# Antibody substitutions against a TusE/DsrC/DsvC sulfur relay protein

A tryptophan on the face of a helix, with a leucine beside it and acidic residues nearby, marked this site on the TusE/DsrC/DsvC family sulfur relay protein of Thermanaerosceptrum fracticalcis. All structures and outcomes here came from computation, and none was checked in the laboratory.

Target sequence: MAMARMDREGYLVDWSEWDEEVAQVLARDEGIEHLTEKHWLVISFIRNYYEDFQQIPSLRKICTHTGLNTLEIYRLFPSGPVRGPCRIAGLSSLSGC

Starting antibody Fv: VH: QVQLVQSGAEVKKPGSSVKVSCKASGYSTTVYAIHWVRQAPGQGLEWMGWIIIIIDKPQYNEKFKGRVTITADKSTSTAYMELSSLRSEDTAVYYCARRQRGHLYWGQGTTVTVSS VL: DIQMTQSPSSLSASVGDRVTITCKASQNIDNALAWYQQKPGKAPKSLISSGNTLASGVPSRFSGSGSGTDFTLTISSLQPEDFATYFCQQIYEDPRTFGQGTKVEIK

In silico complex, binder last:
Amino acid sequence: MAMARMDREGYLVDWSEWDEEVAQVLARDEGIEHLTEKHWLVISFIRNYYEDFQQIPSLRKICTHTGLNTLEIYRLFPSGPVRGPCRIAGLSSLSGC
Amino acid sequence: QVQLVQSGAEVKKPGSSVKVSCKASGYSTTVYAIHWVRQAPGQGLEWMGWIIIIIDKPQYNEKFKGRVTITADKSTSTAYMELSSLRSEDTAVYYCARRQRGHLYWGQGTTVTVSS
Amino acid sequence: DIQMTQSPSSLSASVGDRVTITCKASQNIDNALAWYQQKPGKAPKSLISSGNTLASGVPSRFSGSGSGTDFTLTISSLQPEDFATYFCQQIYEDPRTFGQGTKVEIK
């Protein structure tokens, strides 16, 4: 794949260039060795929510729709339960991460 | 551009089942929800459920739960909808669809005719 | 389930007329409403998302308005190619229900 462009804060510049490989690159930069099924539940929810509403979901919505509690999400995403998965999903601080 | 290509028309007898496929092509296809919607002749649209291909865990409209099975094959980027115990009322065009940037993109539709 | 009620169920109008179709939700859905156009024998086509956002390639004579429970699709100057059935859909929650449709016939 072509090298995905990141901004100076480490966010993907172009949402449309995101794919599973880009997600894994971002995850490794976040200290996540491999994206598991539970990681993908959160990431895919965020991407689909953004495709529906052009907004990021709240932590409460993430918990409700994934069936994961806040502690589980903190364990999955060390940099934070919204910021971490939001960045790995290819969203930026401009999108509300 | 995402494209959704569905399997061909089917003629079925009551009591049998049908399995419709929906192959997604384009960029990053497996992470997005594929929705299933049907339309009986001369009728409105009815949402049946959805699946995210990479998760392979469907969500159903309760009206159809028990007769509908939605599955996915990540390796081929294909979603499937199987409807069992077919009745004449199940005669319809079955669509798959995916939302991108707020707007829904539809497959071409699969006509399923249930007649004795 | 959120019920979506369209009105009218059908209408006839002349080329150039202003056409208004309404969609009412049984509860608040914020702006989580889409409009579709469907011509006979074809899949539906997206017209509007989020209550008022036009899809790419949709003529500017189409517009959407409303929020909460009451939504309107307007065709400012009806054209012959606008003969179709129009559906609304809420995407606020599952099941993502549709209105029953409005058939627009050109005189």

Numbering is sequential along each chain rather than by an antibody scheme. Antibody residues are labelled heavy or light, and unlabelled residues are the target's. Each mutant was made from, and compared with, the best design so far.

At the start, CDR-H1 ran from the loop around W18 to N48, and CDR-H2 isoleucines covered W40, L41 and S44. CDR-H3 and CDR-L3 met E51, D52 and F53.

## Heavy A33Y and R101K, light A32R

The predicted effect was positive. In CDR-H1, heavy Y33 kept the alanine's backbone hydrogen bond to N48 and added packing against it. In CDR-L1, light A32 had only grazed F53, whereas arginine lay against the ring and hydrogen-bonded to Y49 and Q55, despite the like charge of nearby K61. Heavy K101 in CDR-H3 kept the backbone bond to E51. Replacing the alanines plausibly filled unused space, and this mutant became the best design so far.

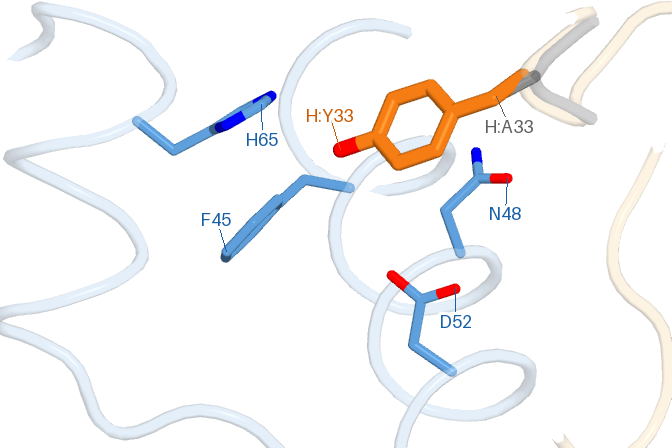
Heavy A33Y with F45, N48, D52 and H65, showing the old side chain in gray, the new one in orange and target residues in blue. Only one of the repeated predictions is pictured each time, with dashes for its possible hydrogen bonds; the discussion ignores those that don't recur across predictions.

## Heavy V31W, W50T, R99K and K101N

This mutant was less likely to bind, by the model. In CDR-H1, tryptophan at heavy 31 reached E20 but gave up the valine's packing on W18. In CDR-H3, heavy K99 met E51 instead of forming the arginine's salt bridge to D52, while heavy N101 added bonds to S16, W18 and R47. Heavy 50 in CDR-H2 had no steady contact either way. The antibody shifted and heavy Y32 lost R47, perhaps to make room for the bulky tryptophan.

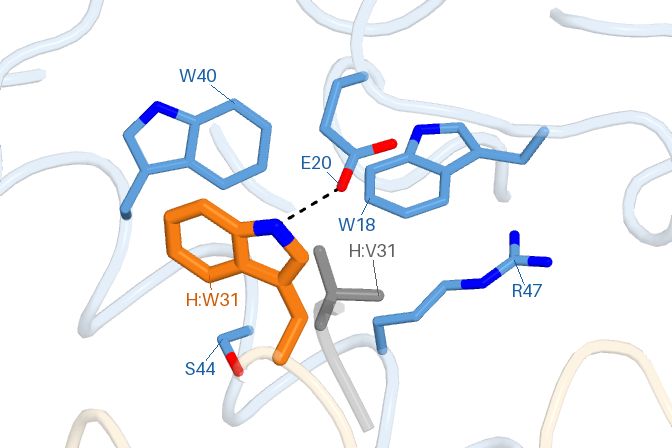
Heavy V31W with W18, E20, W40, S44 and R47.

## Heavy S28N and T30Y, light S50N and R96K

The predicted effect was strongly negative. In CDR-L3, lysine lost the salt bridge from light R96 to D52, possibly because it lacks arginine's reach and broad bonding surface. In CDR-H1, heavy N28 kept W18 but lost D19, and heavy Y30 packed on E20 and bonded to its backbone. Light 50 in CDR-L2 stayed peripheral. Light R32 also lost Q55 and light I91 lost F53, suggesting that the light chain's hold had loosened.

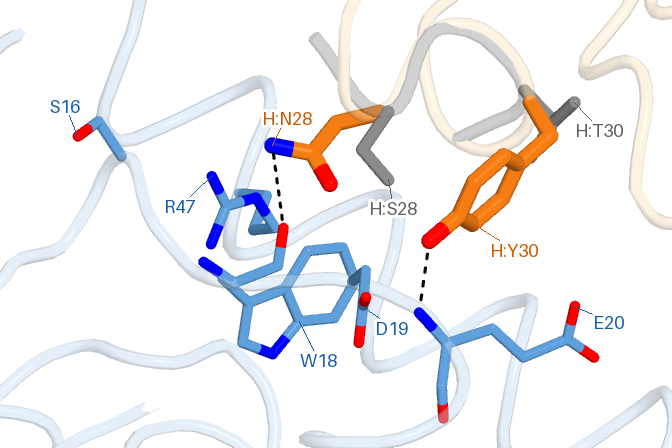
Heavy S28N and T30Y with S16, W18, D19, E20 and R47.

## Heavy K57Y, R99T and G102R, light I91L

The model made this mutant more likely to bind. Heavy Y57 in CDR-H2 extended the lysine's packing on L41 to E37. Heavy T99 replaced a salt bridge with a hydrogen bond to D52 and packed on E51 and D52, so a positive charge was apparently dispensable there. Heavy R102 in CDR-H3 kept the glycine's backbone bond to E51 and added packing on Q54. Light L91 in CDR-L3 still covered F53, and light Y92 gained a backbone bond to K61. All four substitutions were carried forward.

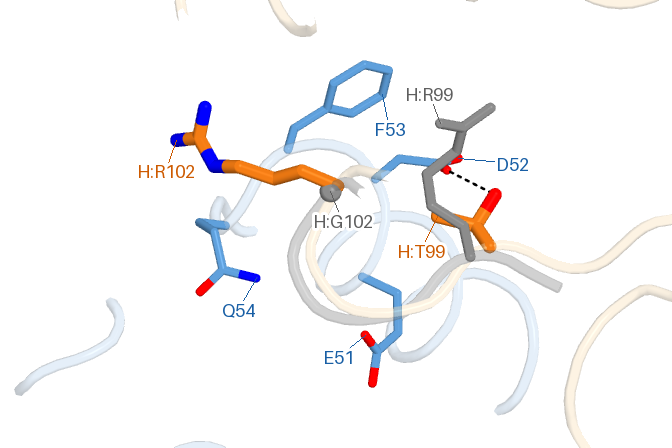
Heavy G102R and R99T with E51, D52, F53 and Q54.

## Heavy Y32V, Y33L and R102P, light E93Y

Predicted binding fell sharply, and the antibody could not be placed reliably. The CDR-H1 tyrosines had been hydrogen-bonding to R47, E51 and H65 and packing on N48, and valine and leucine offer neither ring nor hydroxyl. Proline lacks a backbone NH, which may have disrupted the bond from heavy 102 to E51. Light E93 in CDR-L3 had made no steady contact.

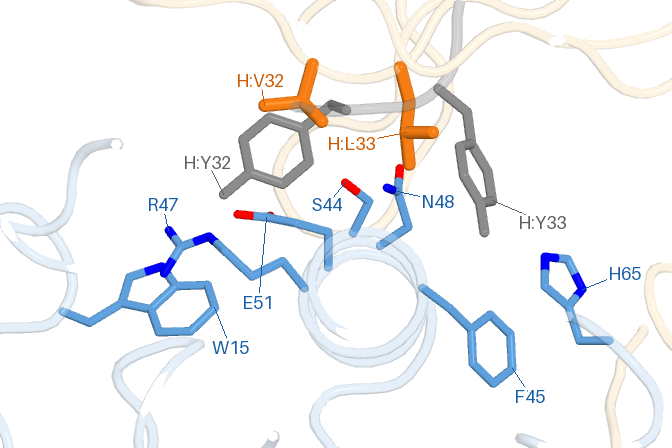
Heavy Y32V and Y33L, overlaid on the earlier design's pose, with W15, S44, F45, R47, N48, E51 and H65.

## Heavy Y32D, I52K, I55G and T99P

By the model, binding became far less likely, with no dependable pose. Aspartate at heavy 32 would have put a negative charge near E51. In CDR-H2, lysine replaced an isoleucine packed on S44, and glycine removed the side chain covering E37, W40 and L41. Proline could not supply the hydroxyl heavy T99 offered D52. Any of these could have contributed.

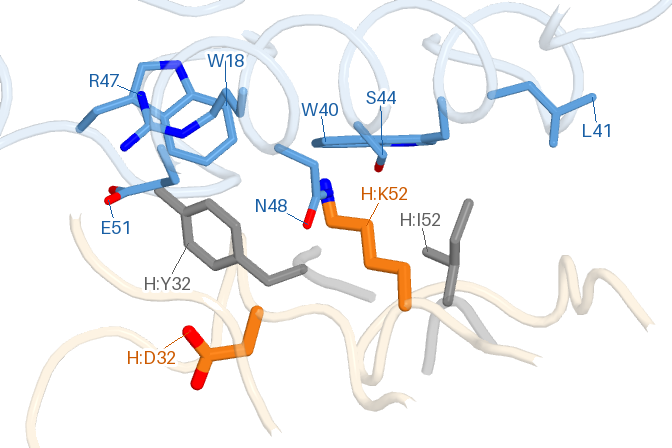
Heavy Y32D and I52K, overlaid on the earlier design's pose, with W18, W40, L41, S44, R47, N48 and E51.

## Heavy Y27H, T30L and Q100K, light A55L

Together these had a positive predicted effect. In CDR-H1, heavy Y27 had by now been only brushing S16, and the smaller histidine hydrogen-bonded to the W18 backbone. Heavy L30 gave up the threonine's bond to E20. Heavy 100 in CDR-H3 remained marginal beside E51, and light 55 in CDR-L2 had no steady contact. Light L91 gained packing on D52. These modest changes only partly explained the gain, and the mutant became the best design so far.

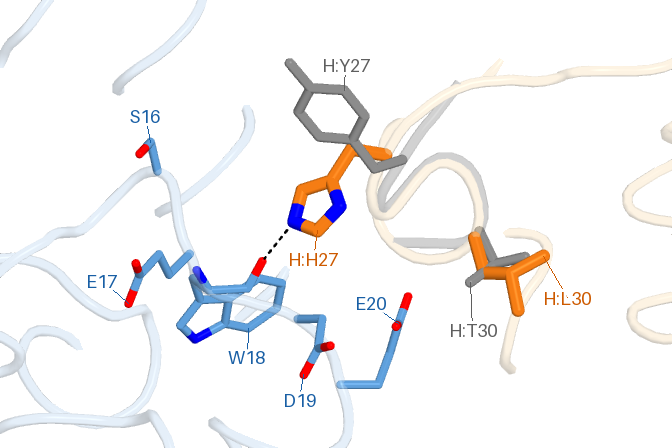
Heavy Y27H and T30L with S16, E17, W18, D19 and E20.

## Heavy L30F and Y57F, light L91W and Y92H

A large negative effect was predicted, and the binding position was uncertain. Tryptophan may have crowded the space light L91 occupied against D52 and F53. Heavy 57, which had packed on E37 and L41, lost its hydroxyl. Heavy L30 had hardly reached E20, and light Y92 had bonded to K61 through its backbone, so their old contacts offered little explanation.

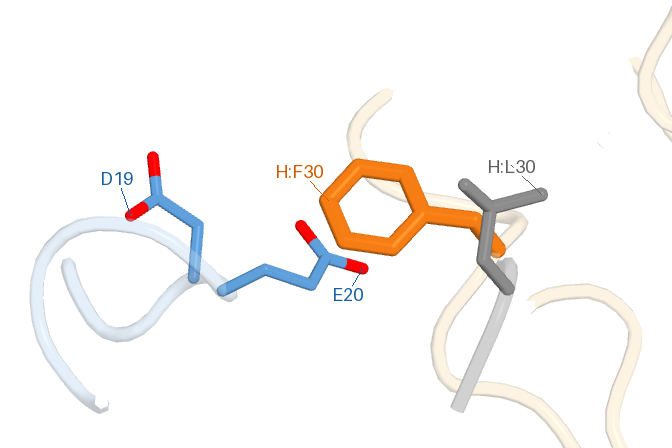
Heavy L30F, overlaid on the earlier design's pose, with D19 and E20.

## Heavy Y32N, light R32K and Y92I

The predicted effect was roughly neutral. Heavy N32 only skimmed R47, N48 and E51, where tyrosine had been well engaged. Light K32 kept F53 and Q55 but lost Y49, and light I92 preserved the backbone bond to K61. Heavy H27 gained contacts with W15 and S16, which may have compensated. The tyrosine at heavy 32 was thus replaceable in this combination, but the mutant was not adopted.

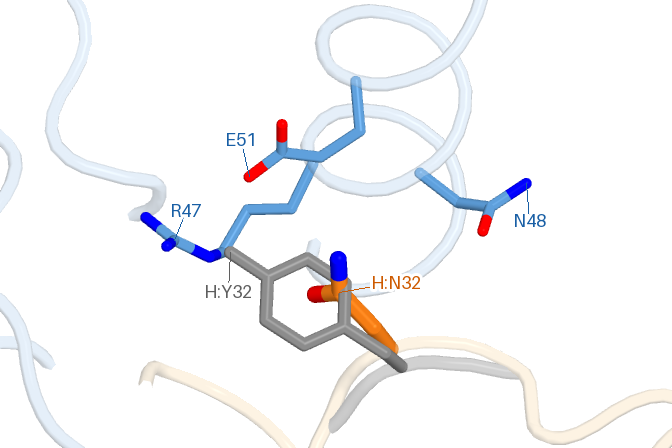
Heavy Y32N with R47, N48 and E51.

## Heavy Y32Q and T99H, light R96F

This mutant was much less likely to bind, by the model, and had no trustworthy placement. Phenylalanine could not form the salt bridge of light R96, and histidine put a ring where heavy T99 had fitted against E51 and D52. Since asparagine had been tolerated at heavy 32, disturbing both partners of D52 seemed a likelier cause than the glutamine.

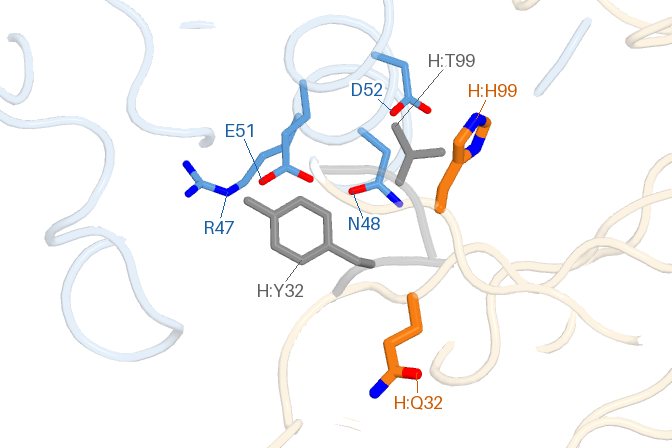
Heavy Y32Q and T99H with R47, N48, E51 and D52.

## Heavy L30S, V31I and Y57N, light S50R

The prediction was strongly negative, with no well-defined complex. Heavy V31 had nestled among W18, E20 and W40 while its backbone bonded to S44 and N48, so even one extra carbon may have been too much. Asparagine removed the heavy Y57 ring from E37 and L41. Heavy L30 and light S50 had made only glancing contact, with E20 and F53 respectively.

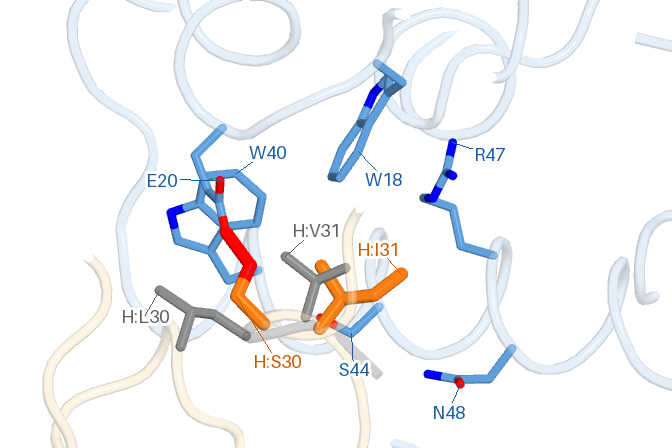
Heavy V31I and L30S with W18, E20, W40, S44, R47 and N48.

## Heavy H27R and L30I, light R32F

The likelihood of binding was about unchanged, by the model. Heavy R27 went beyond the histidine's bond to W18, adding the S16 and E17 backbones and a salt bridge to D19. Heavy I30 packed on E20, and light F32 traded hydrogen bonds for packing on Y49, F53 and K61. However, heavy V31 lost E20 and its backbone bond to N48, and light L91 lost D52. Gains and losses may have cancelled, and the best design so far stayed.

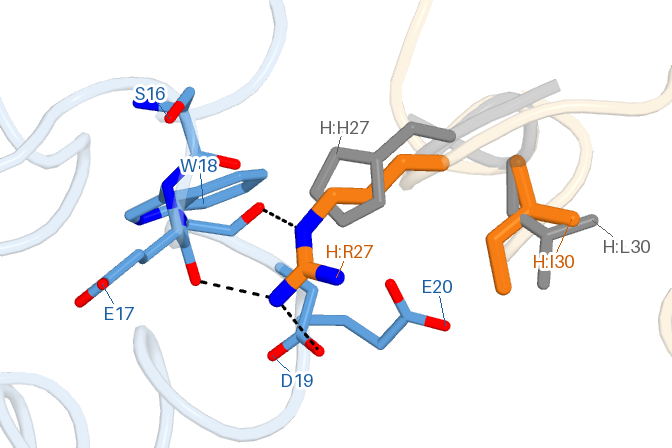
Heavy H27R and L30I with S16, E17, W18, D19 and E20.

## Heavy V31S, I52L, I54S and T99D

These substitutions left the antibody far less likely to bind in the model, which could not settle on a pose. Serines at heavy 31 and 54 took away nonpolar side chains that had covered W40 and E20. Leucine changed the shape that heavy 52 presented to S44. Aspartate at heavy 99 would probably have been repelled by E51 and D52.

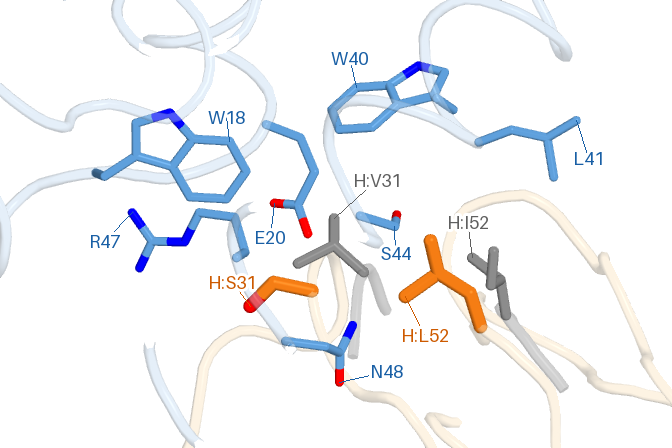
Heavy V31S and I52L, overlaid on the earlier design's pose, with W18, E20, W40, L41, S44, R47 and N48.

## Heavy S28N, V31T and I54Y, light R96H

The predicted effect was large and negative, and the pose was unreliable. Threonine matches valine's shape but would have brought a hydroxyl between W18 and W40. Heavy S28 had bonded to the W18 backbone and heavy I54 had packed on E20 and W40, and both received larger side chains. Histidine, short and mostly uncharged, was unlikely to preserve the light R96 salt bridge to D52.

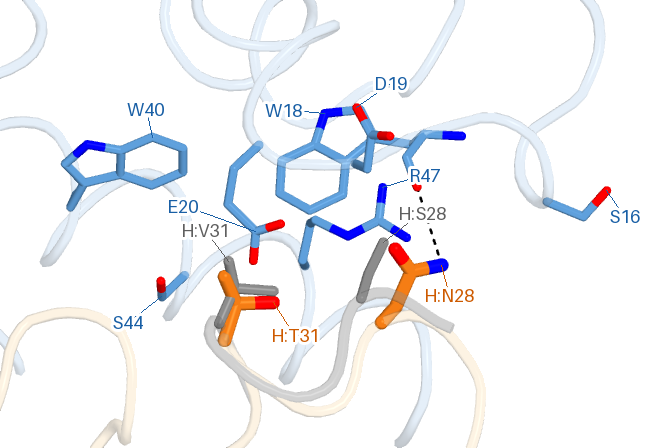
Heavy V31T and S28N with S16, W18, D19, E20, W40, S44 and R47.

## Heavy S28A and R102N, light S50K and Y92F

Binding was much less likely, by the model. Heavy A28 still packed on W18 but lost the serine's hydrogen bond. Heavy N102 lost both the backbone bond to E51 and the packing on Q54, and light F92 no longer bonded to K61. Light K50 gained a bond to Q54, apparently too little to offset losses spread over three loops.

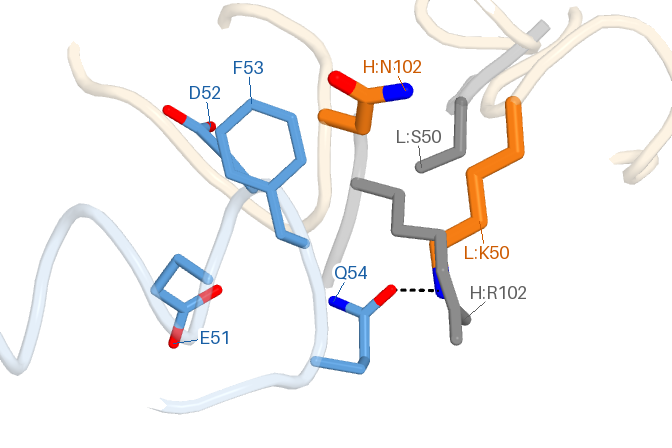
Heavy R102N and light S50K with E51, D52, F53 and Q54.

## Heavy V31Q, I55H and K101E

The model predicted a strongly negative effect. Heavy Q31 kept W18 and E20 but lost W40 and the backbone bonds to S44 and N48. Heavy H55 retained W40 while losing E37 and L41. Heavy E101 kept its backbone bond to E51, though its charge probably suited this acidic patch poorly. Heavy I54 also lost W40, and heavy H27 and S28 lost contacts with W18.

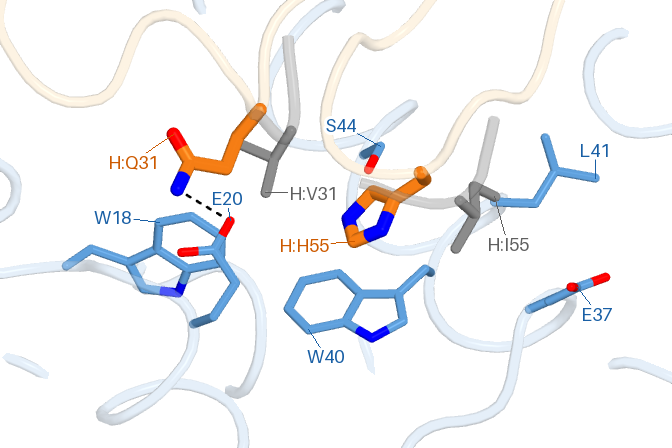
Heavy V31Q and I55H with W18, E20, E37, W40, L41 and S44.

## Heavy Y32R, Y33F, K100N and R102K

This combination had a large negative predicted effect and yielded no credible placement. Arginine at heavy 32 would have faced the like charge of R47, and phenylalanine lacked the hydroxyl heavy Y33 could offer H65. Heavy R102 had packed on Q54, which lysine might do less well, while heavy K100 had scarcely reached E51. Their separate contributions could not be told apart.

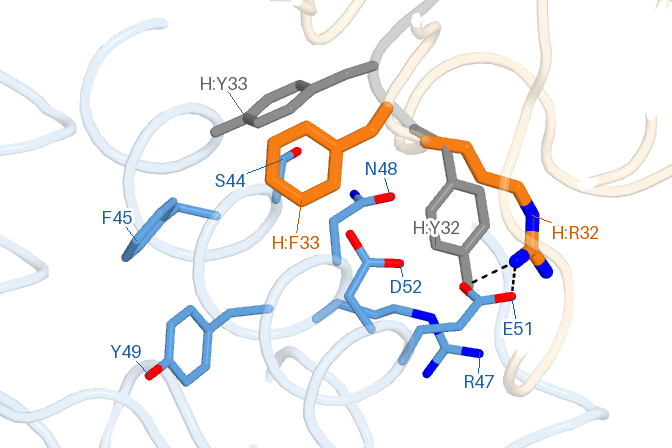
Heavy Y33F and Y32R with S44, F45, R47, N48, Y49, E51 and D52.

## The final design and what the target wants

The best design overall carried heavy Y27H, T30L, A33Y, K57Y, R99T, Q100K, R101K and G102R with light A32R, A55L and I91L. By the model, it was far more likely to bind than the start, and its interface was predicted with confidence.

Final sequence: VH: QVQLVQSGAEVKKPGSSVKVSCKASGHSTLVYYIHWVRQAPGQGLEWMGWIIIIIDYPQYNEKFKGRVTITADKSTSTAYMELSSLRSEDTAVYYCARTKKRHLYWGQGTTVTVSS VL: DIQMTQSPSSLSASVGDRVTITCKASQNIDNRLAWYQQKPGKAPKSLISSGNTLLSGVPSRFSGSGSGTDFTLTISSLQPEDFATYFCQQLYEDPRTFGQGTKVEIK

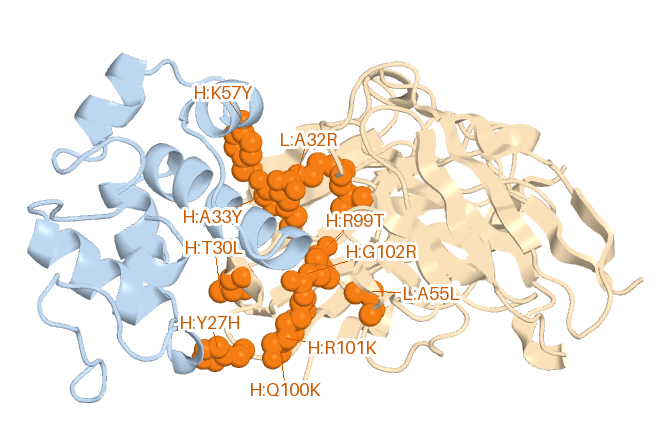
The whole final complex, with the target in pale blue, the antibody in pale orange and side chains that differ from the start as orange spheres.

Substitutions always came in groups, so preferences at single positions remain inferences. Around W18, W40 and L41, the predictions favored compact nonpolar packing from heavy V31, I54 and I55, flanked by heavy S28, I52 and Y57. Every mutant that replaced heavy V31 fared worse, whether the new residue was larger or more polar.

Along R47, N48 and H65, they favored tyrosines at heavy 32 and 33 for both packing and hydrogen bonding, although asparagine was tolerated once at heavy 32. At E51 and D52, they favored light R96 for its salt bridge, a small hydrogen-bonding heavy T99, and intact backbone bonds from heavy 101 and 102. F53 was well served by light L91 and a sizeable side chain at light 32, either basic or aromatic. Heavy 27 and 30, at the rim, also accepted some variety.

The predictions argued against replacing light R96, placing acidic residues near E51 and D52, putting proline in CDR-H3, and stripping the nonpolar cover from W40.